The patch this binder covers combines part of a helix with the edge of a neighboring strand and the loops beside them. It offers greasy side chains to bury, acidic and basic groups to satisfy, and an exposed stretch of backbone open to strand-like hydrogen bonding. The target is a PqqD family protein from an Omnitrophica bacterium, and the binder is a nanobody. Every structure and every effect on binding described here comes from computation, and none has been measured in a laboratory.

Target sequence: MDKLKIIYARSHDLVEREIEGELIIVPLTSGIGDLEDELFSLNEIGRDVWARIDGKRRVSQIVEELKEIYQVERRKITTDVLGFLAELAKRKLIVEESPCQVT

Starting nanobody: QVQLVESGGGLVQAEGSLRLSCLVSGDGVTLNYIGWYRQAPGKQREFVARIYKDFMKIYADSVRGRFTISKDNSKKTLYLQMGSLQPEDTAVYYCRLEQGGVYWGQGTQVTVSS

In silico complex, binder last:
Amino acid sequence: MDKLKIIYARSHDLVEREIEGELIIVPLTSGIGDLEDELFSLNEIGRDVWARIDGKRRVSQIVEELKEIYQVERRKITTDVLGFLAELAKRKLIVEESPCQVT
Amino acid sequence: QVQLVESGGGLVQAEGSLRLSCLVSGDGVTLNYIGWYRQAPGKQREFVARIYKDFMKIYADSVRGRFTISKDNSKKTLYLQMGSLQPEDTAVYYCRLEQGGVYWGQGTQVTVSS
Repeated sequence: MDKLKIIYARSHDLVEREIEGELIIVPLTSGIGDLEDELFSLNEIGRDVWARIDGKRRVSQIVEELKEIYQVERRKITTDVLGFLAELAKRKLIVEESPCQVT
Repeated sequence: QVQLVESGGGLVQAEGSLRLSCLVSGDGVTLNYIGWYRQAPGKQREFVARIYKDFMKIYADSVRGRFTISKDNSKKTLYLQMGSLQPEDTAVYYCRLEQGGVYWGQGTQVTVSS
């Protein structure tokens, strides 16, 4: 499975609040996040990824845009973004969109 | 070769504060996947807070709004600022690092009196 082709969208079952430059994500249901009821705080880079999880961008597009912003090696930013998205998906903070929904 | 040493525990009154530190040593260590766990007497070890690289901090709901995790990469030190402490926070607090394997510190005792 080519993870760079995945399109993610943010879950609807959460609340976002910005506090002192950090984005706080609070799941609204106990089934979101780890089963241990977790709260999430995203810093600058995490927010930039989060904002691009829009149900339209492929992971590869997210990686390319962040590479231009942060001026880092493609391999490093690719690995970091893929790992971050996997953590968010494992906790159900993001969900895969079906590419076939667009007609 | 990787070692984690916790400090900063002690006895504190309810509603008080403590700051825990975890010094990490070893060649090539990064604080990318590091956090705090705790174990109260007679209970299983439980997650408290964790840092995921420079992207995200994750907290257990039980400490939400009361505890703050942070790190200083240059000092190779992880911190836990604990506020509004309650007797239920009494536990041994452990630092845990993931890097090629799992490493634990020896723990530091936190006791909150009522």

Residues are numbered sequentially along each chain. In the starting model, the nanobody's second binding loop, CDR2, does most of the work. Its Phe55 and Met56 sit among greasy target residues such as Ile45, Phe40 and Phe84, its Lys53 pairs with the target's Asp80, and its backbone runs along target residues 39 to 43.

What happens when three CDR2 residues change together: Arg50 to Gln, Tyr52 to Phe and Phe55 to Ile? The candidate is predicted to be beneficial and becomes the running best. Arg50 sat near the target's Arg91, a like charge, while Gln50 touches nothing consistently. Phe52 gives up the tyrosine side chain's hydrogen bond to the target backbone at Gly83 and Phe84 but still rests against Gly83, Phe84 and Glu87. Ile55 keeps its backbone bond to Asn43 and its contact with Ile45, Asp80 and Phe84. Relief of the charge clash is a plausible contributor, but the substitutions are not separated.

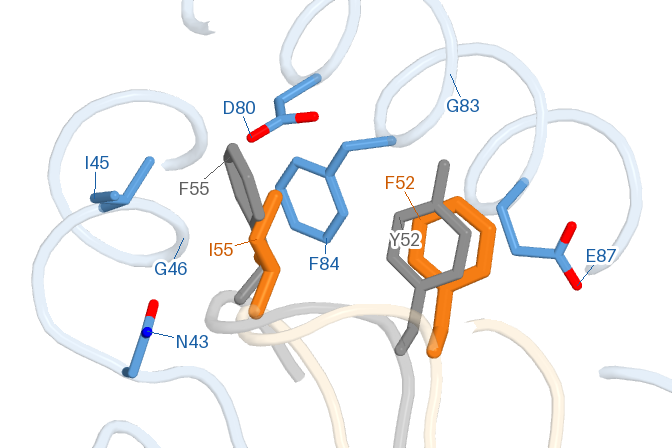
Close-up of Phe55 to Ile and Tyr52 to Phe, with old side chains in gray, new ones in orange and target residues including Asn43, Ile45, Phe84 and Glu87 in blue. Here and below, any dashes link polar atoms that lie close in one sampled model; the discussion ignores those that don't recur across predictions.

In CDR2, what does Lys57 to Leu do? It comes out behind in the prediction, so lysine stays. The backbone bond between binder residue 57 and the target's Ser41 survives, so the difference probably lies in the side chain. In the starting model Lys57 also paired with the target's Glu22, and leucine has no charge to offer that acid.

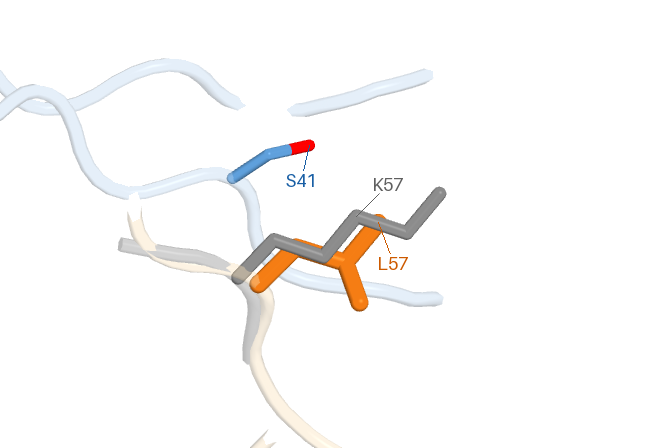
Close-up of Lys57 to Leu, with the target's Ser41.

How does the running best respond to Tyr33 to Leu in CDR1, combined with Phe52 to Asn and Tyr59 to His in CDR2? Computed binding goes down by a large margin, and the running best is unchanged. Before, Phe52 lay against the target's Gly83, Phe84 and Glu87, Tyr59 bonded through its backbone to Leu39, and Tyr33 only grazed Glu87. The model cannot place the new version reliably, so its contacts cannot be read. Swapping an aromatic ring for small, polar asparagine at 52 is a likely part of the loss, though the trio is not separated.

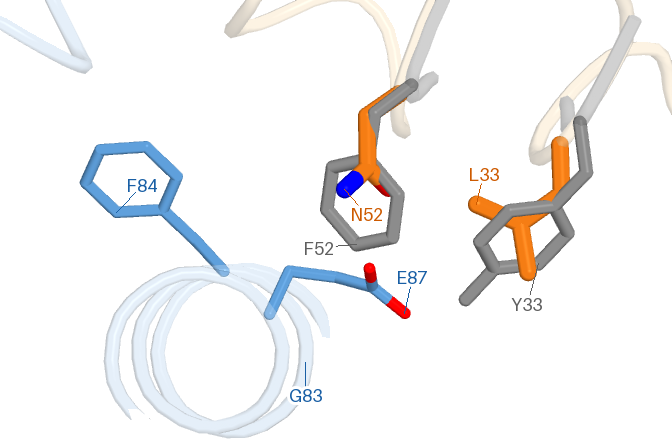
Close-up of Phe52 to Asn and Tyr33 to Leu, with the target's Gly83, Phe84 and Glu87.

Asp54, also in CDR2, becomes Pro: better or worse? This is a poorer predicted binder, and aspartate is kept. The binder's backbone at 54 bonds to the target's Asn43 both before and after, so the listed contacts do not explain the drop. Proline's rigidity may strain the loop, but that is only an inference.

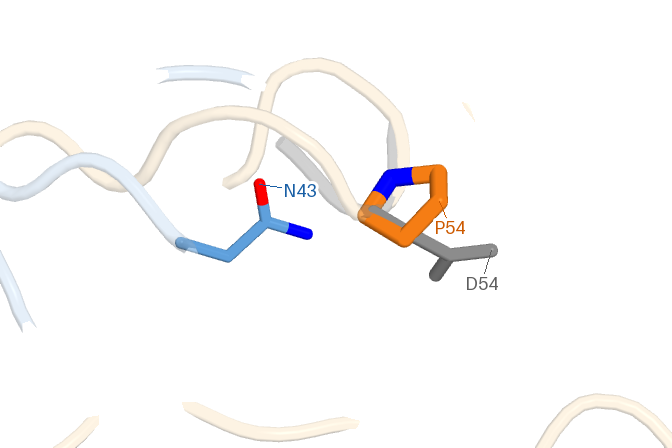
Close-up of Asp54 to Pro, with the target's Asn43.

What if three CDR2 residues are trimmed at once, Ile55 to Val, Met56 to Leu and Tyr59 to Phe? The candidate is predicted to be strongly deleterious and is set aside. Ile55 and Met56 had filled a greasy area around the target's Ile45, Phe40, Leu42 and Phe84, while Tyr59 met Leu39. No dependable placement emerges for the replacements. Smaller or reshaped side chains may fill that area less well, but the individual shares are unknown.

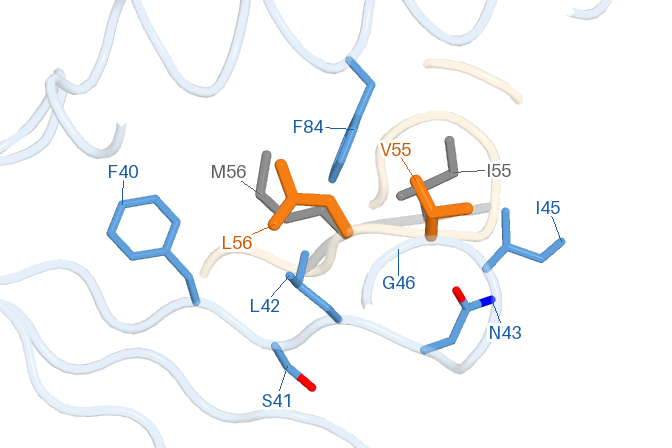
Close-up of Ile55 to Val and Met56 to Leu, with target residues including Phe40, Leu42, Ile45 and Phe84.

Turning to CDR3, what do Gln99 to Asp and Gly101 to Glu do as a pair? They are predicted to be neutral, and the running best is not replaced. Neither position touches the target steadily before or after. Elsewhere, the binder's Phe47 trades its contact with the target's Glu38 for one with Leu35. Added negative charge so far from the contact surface would be expected to matter little.

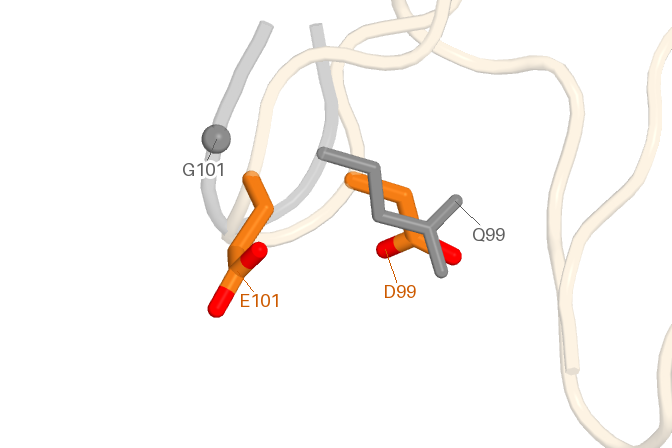
Close-up of Gln99 to Asp and Gly101 to Glu, where no target residue is close enough to be drawn.

Can two CDR2 side chains be exchanged for others of similar character, Ile55 to Met and Met56 to Leu? Together they bring a predicted loss, and the running best stands. Met55 repeats isoleucine's contacts with the target's Asn43, Ile45, Asp80 and Phe84. Leu56 still meets Phe40, Leu42 and Phe84 but no longer reaches Glu87 and Leu88. Leucine's different shape may account for some of the loss, although Met55 could also contribute.

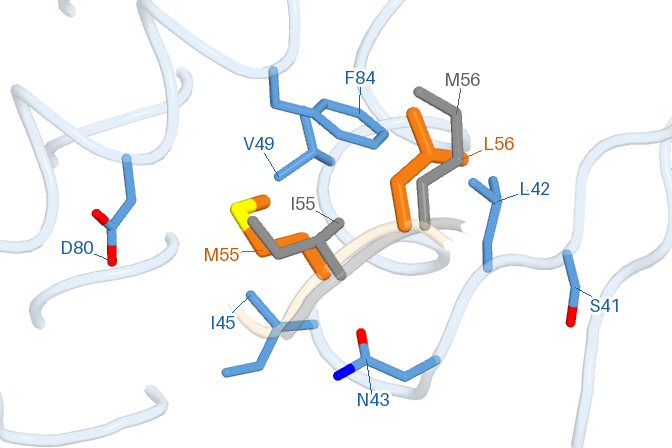
Close-up of Ile55 to Met and Met56 to Leu, with target residues including Leu42, Asn43, Ile45 and Phe84.

What follows from Tyr33 to Lys in CDR1 together with Gln99 to Asp in CDR3? Computed binding goes up, and both substitutions join the running best. Tyr33 had only brushed the target's Glu87; Lys33 forms a salt bridge with it, though it also lies near the like-charged Lys90. Asp99 still has no steady contact. The new charge pairing may help, but the pair is untested in isolation.

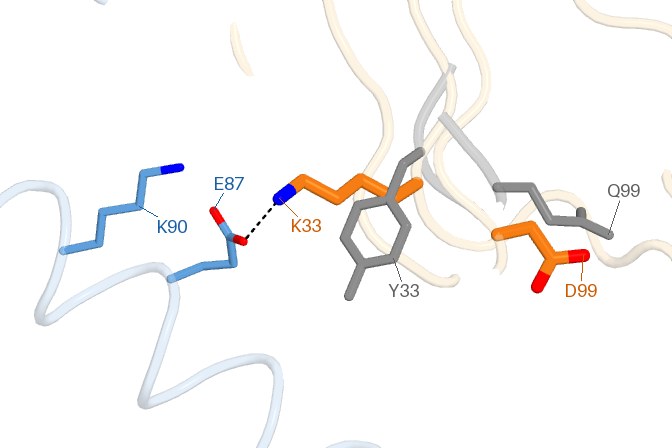
Close-up of Tyr33 to Lys and Gln99 to Asp, with the target's Glu87 and Lys90.

Consider three neighbors in CDR2: Met56 to His, Lys57 to Gln and Ile58 to Trp. The candidate falls far behind the running best in the prediction and is dropped. Met56 had sat against the target's Phe40, Leu42, Phe84 and Leu88, Ile58 had met Glu38 and Phe40, and residue 57 had bonded to Ser41. The altered loop has no trustworthy position in the model. Polar histidine and bulky tryptophan may both suit this greasy, confined stretch poorly, but their effects are entangled.

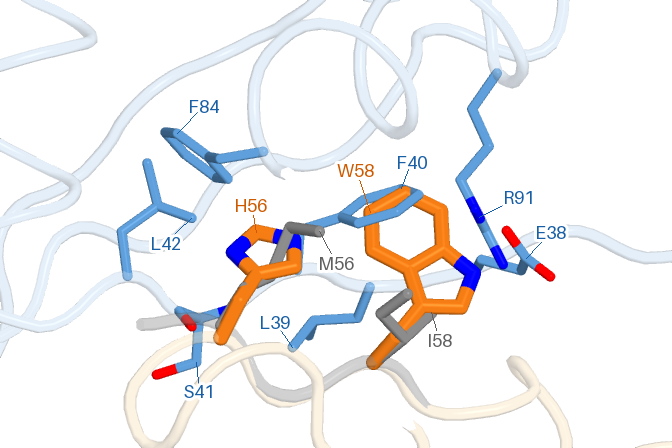
Close-up of Met56 to His and Ile58 to Trp, laid onto the earlier design's pose, with target residues including Glu38, Phe40, Leu42 and Phe84.

What does a single CDR1 substitution, Asn32 to Asp, do? It is predicted to be beneficial and is carried forward. Neither side chain makes a steady contact with the target, so the interface offers no explanation for the gain.

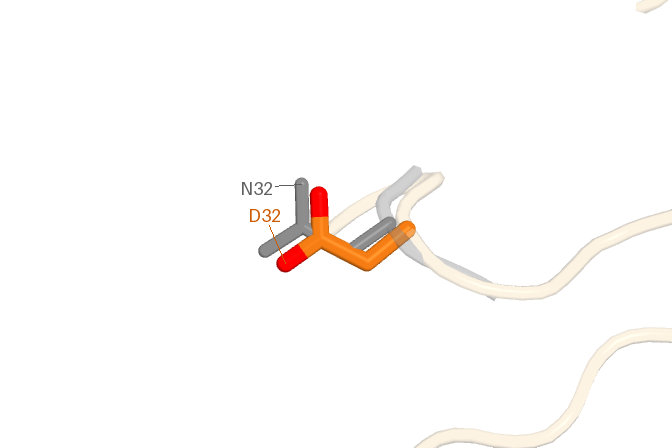
Close-up of Asn32 to Asp, where no target residue is close enough to be drawn.

Now Phe52 to Leu and Asp54 to Asn are made together in CDR2. Is this a better binder? It is a much poorer predicted one, and the running best holds. Leu52 keeps touching the target's Glu87 but loses Gly83 and Phe84, while residue 54 retains its backbone bond to Asn43. A new salt bridge between the binder's Asp32 and the target's Lys76 does not rescue it. Leucine lacks phenylalanine's flat aromatic ring, a likely though unisolated cause.

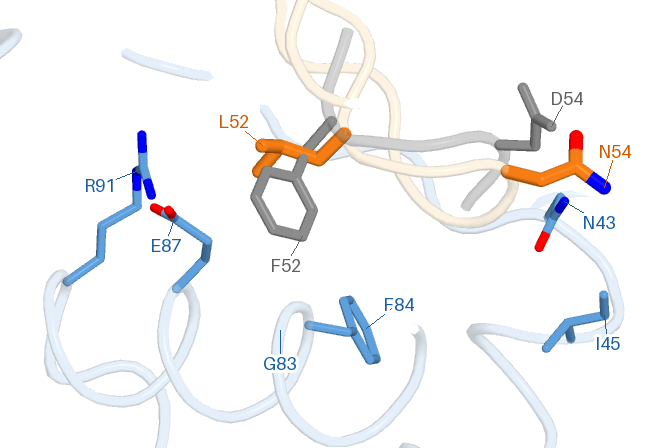
Close-up of Phe52 to Leu and Asp54 to Asn, with target residues including Asn43, Gly83, Phe84 and Glu87.

What if Phe52 to Leu is instead joined by Ile55 to Val and Tyr59 to Gly, all in CDR2? The predicted loss is again large, and nothing is carried forward. The running best had Phe52 beside the target's Gly83, Phe84 and Glu87, Ile55 against Ile45, Asp80 and Phe84, and a backbone bond from 59 to Leu39. The new arrangement is too uncertain to read. All three side chains shrink, so lost greasy contact is a reasonable inference, without a single culprit.

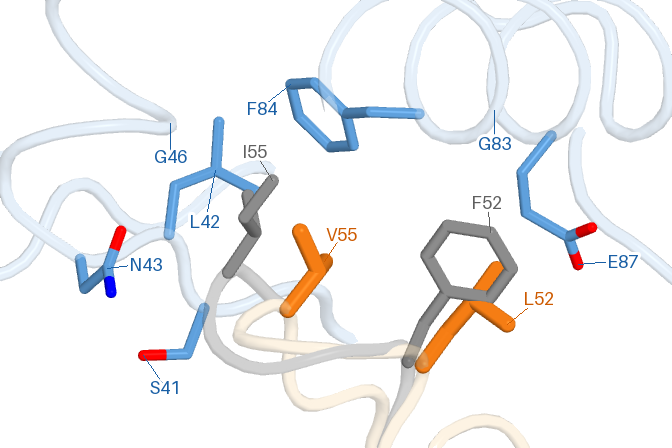
Close-up of Ile55 to Val and Phe52 to Leu, laid onto the earlier design's pose, with target residues including Asn43, Gly83, Phe84 and Glu87.

How does Asp54 to Trp fare in CDR2? It is predicted to be strongly deleterious, so aspartate remains. The backbone bond from 54 to the target's Asn43 persists, but the neighboring Ile55 loses its contact with Ile45. Tryptophan's bulk may disturb its neighbor.

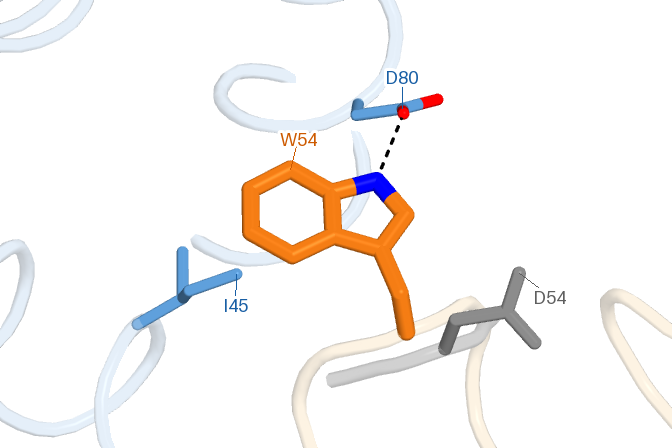
Close-up of Asp54 to Trp, with the target's Ile45 and Asp80.

Next door, what does Ile55 to Pro do on its own? Computed binding drops steeply, and isoleucine stays. Ile55 had bonded through its backbone to the target's Asn43 and nestled against Ile45, Asp80 and Phe84. Pro55 leaves the model without a reliable pose. Its rigid ring is probably a poor substitute for isoleucine's flexible, greasy side chain.

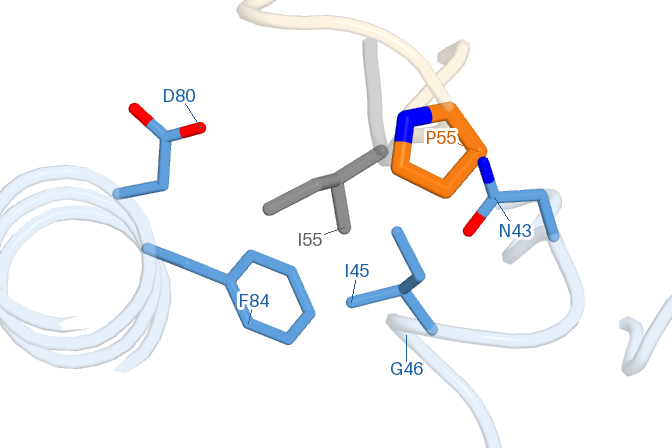
Close-up of Ile55 to Pro, laid onto the earlier design's pose, with target residues including Asn43, Ile45, Asp80 and Phe84.

Lys57 to Arg and Ile58 to Thr alter CDR2 together: what is the result? The candidate comes out far behind in the prediction and is not kept. Arg57 holds the backbone bond to the target's Ser41 and pairs with Glu22, yet Thr58 retains only Phe40, losing Glu38. The binder's Asp61 also lets go of Asp37. Threonine is more polar than isoleucine, which may weaken the greasy contact, but the two substitutions are not separated.

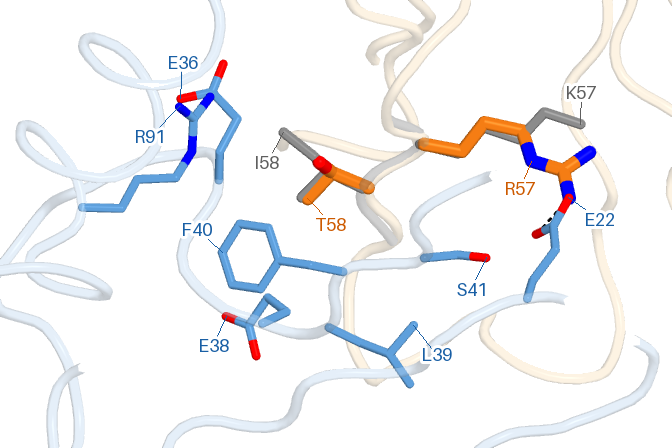
Close-up of Ile58 to Thr and Lys57 to Arg, with target residues including Glu22, Glu38, Phe40 and Ser41.

What do Ile55 to Tyr and Tyr59 to Glu do in CDR2? The pair gives a predicted loss, leaving the running best in place. Tyr55 preserves isoleucine's contacts and adds the target's Gly46; residue 59 keeps its backbone bond to Leu39, and the binder's Ile58 gains Arg91. More contact does not translate into a better prediction. A charged glutamate near greasy Leu39 may be unfavorable, though Tyr55 could share the blame.

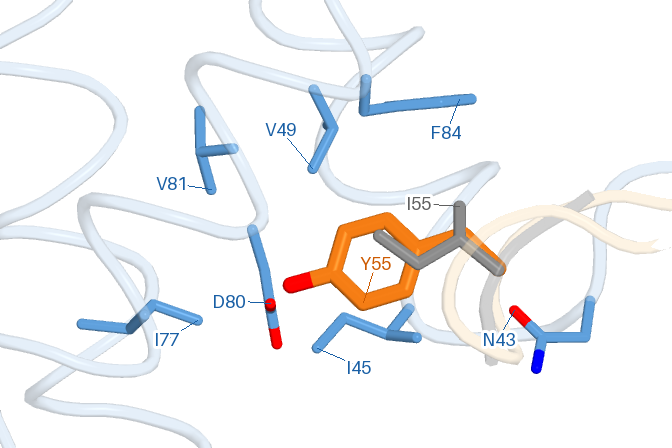
Close-up of Ile55 to Tyr, with target residues including Asn43, Ile45, Asp80 and Phe84.

Suppose tyrosine returns at two positions, Lys33 to Tyr in CDR1 and Phe52 to Tyr in CDR2. Does that help? It is a poorer predicted binder, and neither is adopted. Tyr52 stays against the target's Gly83, Phe84 and Glu87, and its side chain regains a hydrogen bond to the backbone of Phe84. Tyr33 makes only a marginal contact with Glu87. The contacts alone do not show why the pair falls short; perhaps the added hydroxyl at 52 costs more than its bond returns.

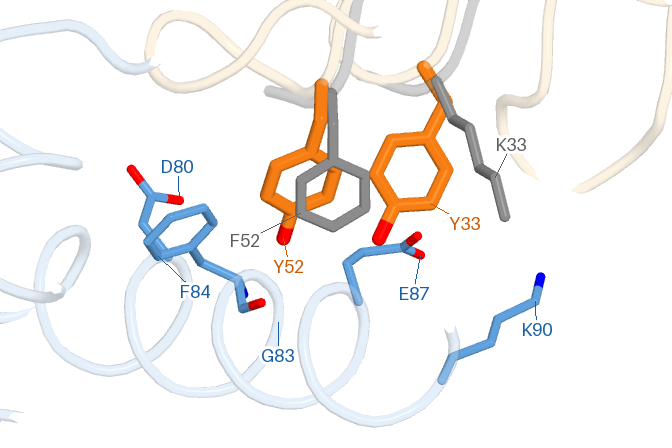
Close-up of Phe52 to Tyr and Lys33 to Tyr, with target residues including Gly83, Phe84, Glu87 and Lys90.

And if Lys33 becomes His, with nothing else altered? The substitution is predicted to be neutral, so lysine is simply retained. In the running best, Lys33 lies near the target's like-charged Lys90 and no longer shows its earlier salt bridge to Glu87. His33 has no lasting contact, while the binder's Ile58 gains Arg91. Lysine's unfavorable neighbor may offset whatever its charge offers.

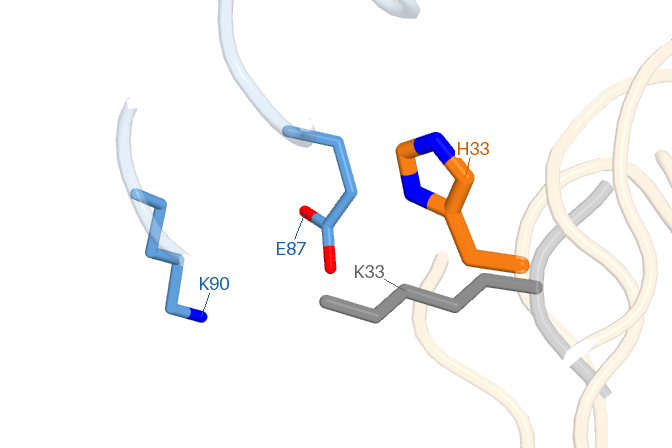
Close-up of Lys33 to His, with the target's Glu87 and Lys90.

What does CDR2 lose or gain when Ile58 alone becomes Ala? Computed binding falls sharply, and isoleucine remains. Ala58 still touches the target's Phe40 but not Glu38, while the binder's Phe47 gains Leu35. Alanine's much smaller side chain probably leaves too little greasy contact.

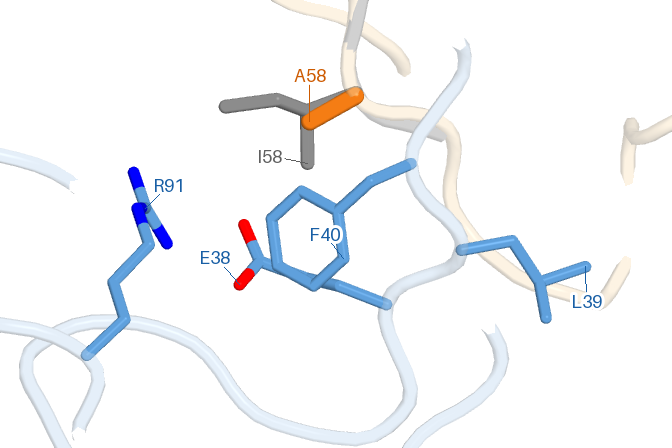
Close-up of Ile58 to Ala, with the target's Glu38, Leu39, Phe40 and Arg91.

The overall best is therefore the design with Asn32 to Asp, Tyr33 to Lys, Arg50 to Gln, Tyr52 to Phe, Phe55 to Ile and Gln99 to Asp. It is a far better predicted binder than the start, with moderate confidence in its modeled interface.

Best design: QVQLVESGGGLVQAEGSLRLSCLVSGDGVTLDKIGWYRQAPGKQREFVAQIFKDIMKIYADSVRGRFTISKDNSKKTLYLQMGSLQPEDTAVYYCRLEDGGVYWGQGTQVTVSS

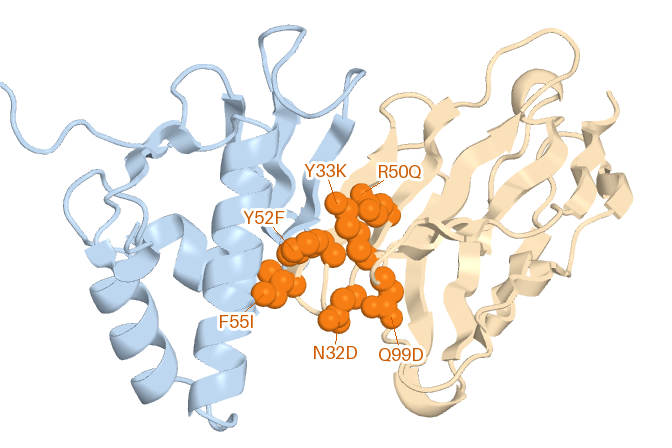
The whole final complex, with the target in pale blue, the binder in pale orange and the side chains that differ from the start as orange spheres.

What, then, does this target want from a binder? The predictions favor a CDR2 that lays its backbone along target residues 39 to 43 and turns greasy side chains toward the strand and helix. Ile58 has the clearest support: cutting it to alanine alone is costly. Ile55 also suits its place, and proline there should be avoided. Phe52 appears to want a flat, greasy ring against Gly83, Phe84 and Glu87, and Met56 a long, greasy side chain near Phe40, Leu42 and Phe84, but the alternatives at both were tried only in combinations. The same doubt covers Tyr59.

Backbone bonds are not sufficient on their own. Asp54 is favored over proline and tryptophan even though its bond to Asn43 survives both, and Lys57 is favored over leucine despite an intact bond to Ser41. Lys53, paired with the target's Asp80, is worth keeping as an untested but sensible contact. At 33, lysine and histidine are predicted to be about equal, so a positive charge there is not a proven need. Asp32 helps for reasons the contacts do not reveal, and the benefit of removing Arg50 from near Arg91 remains likely but unisolated. Above all, the predictions advise against shrinking, stiffening or adding polarity to the greasy core of CDR2.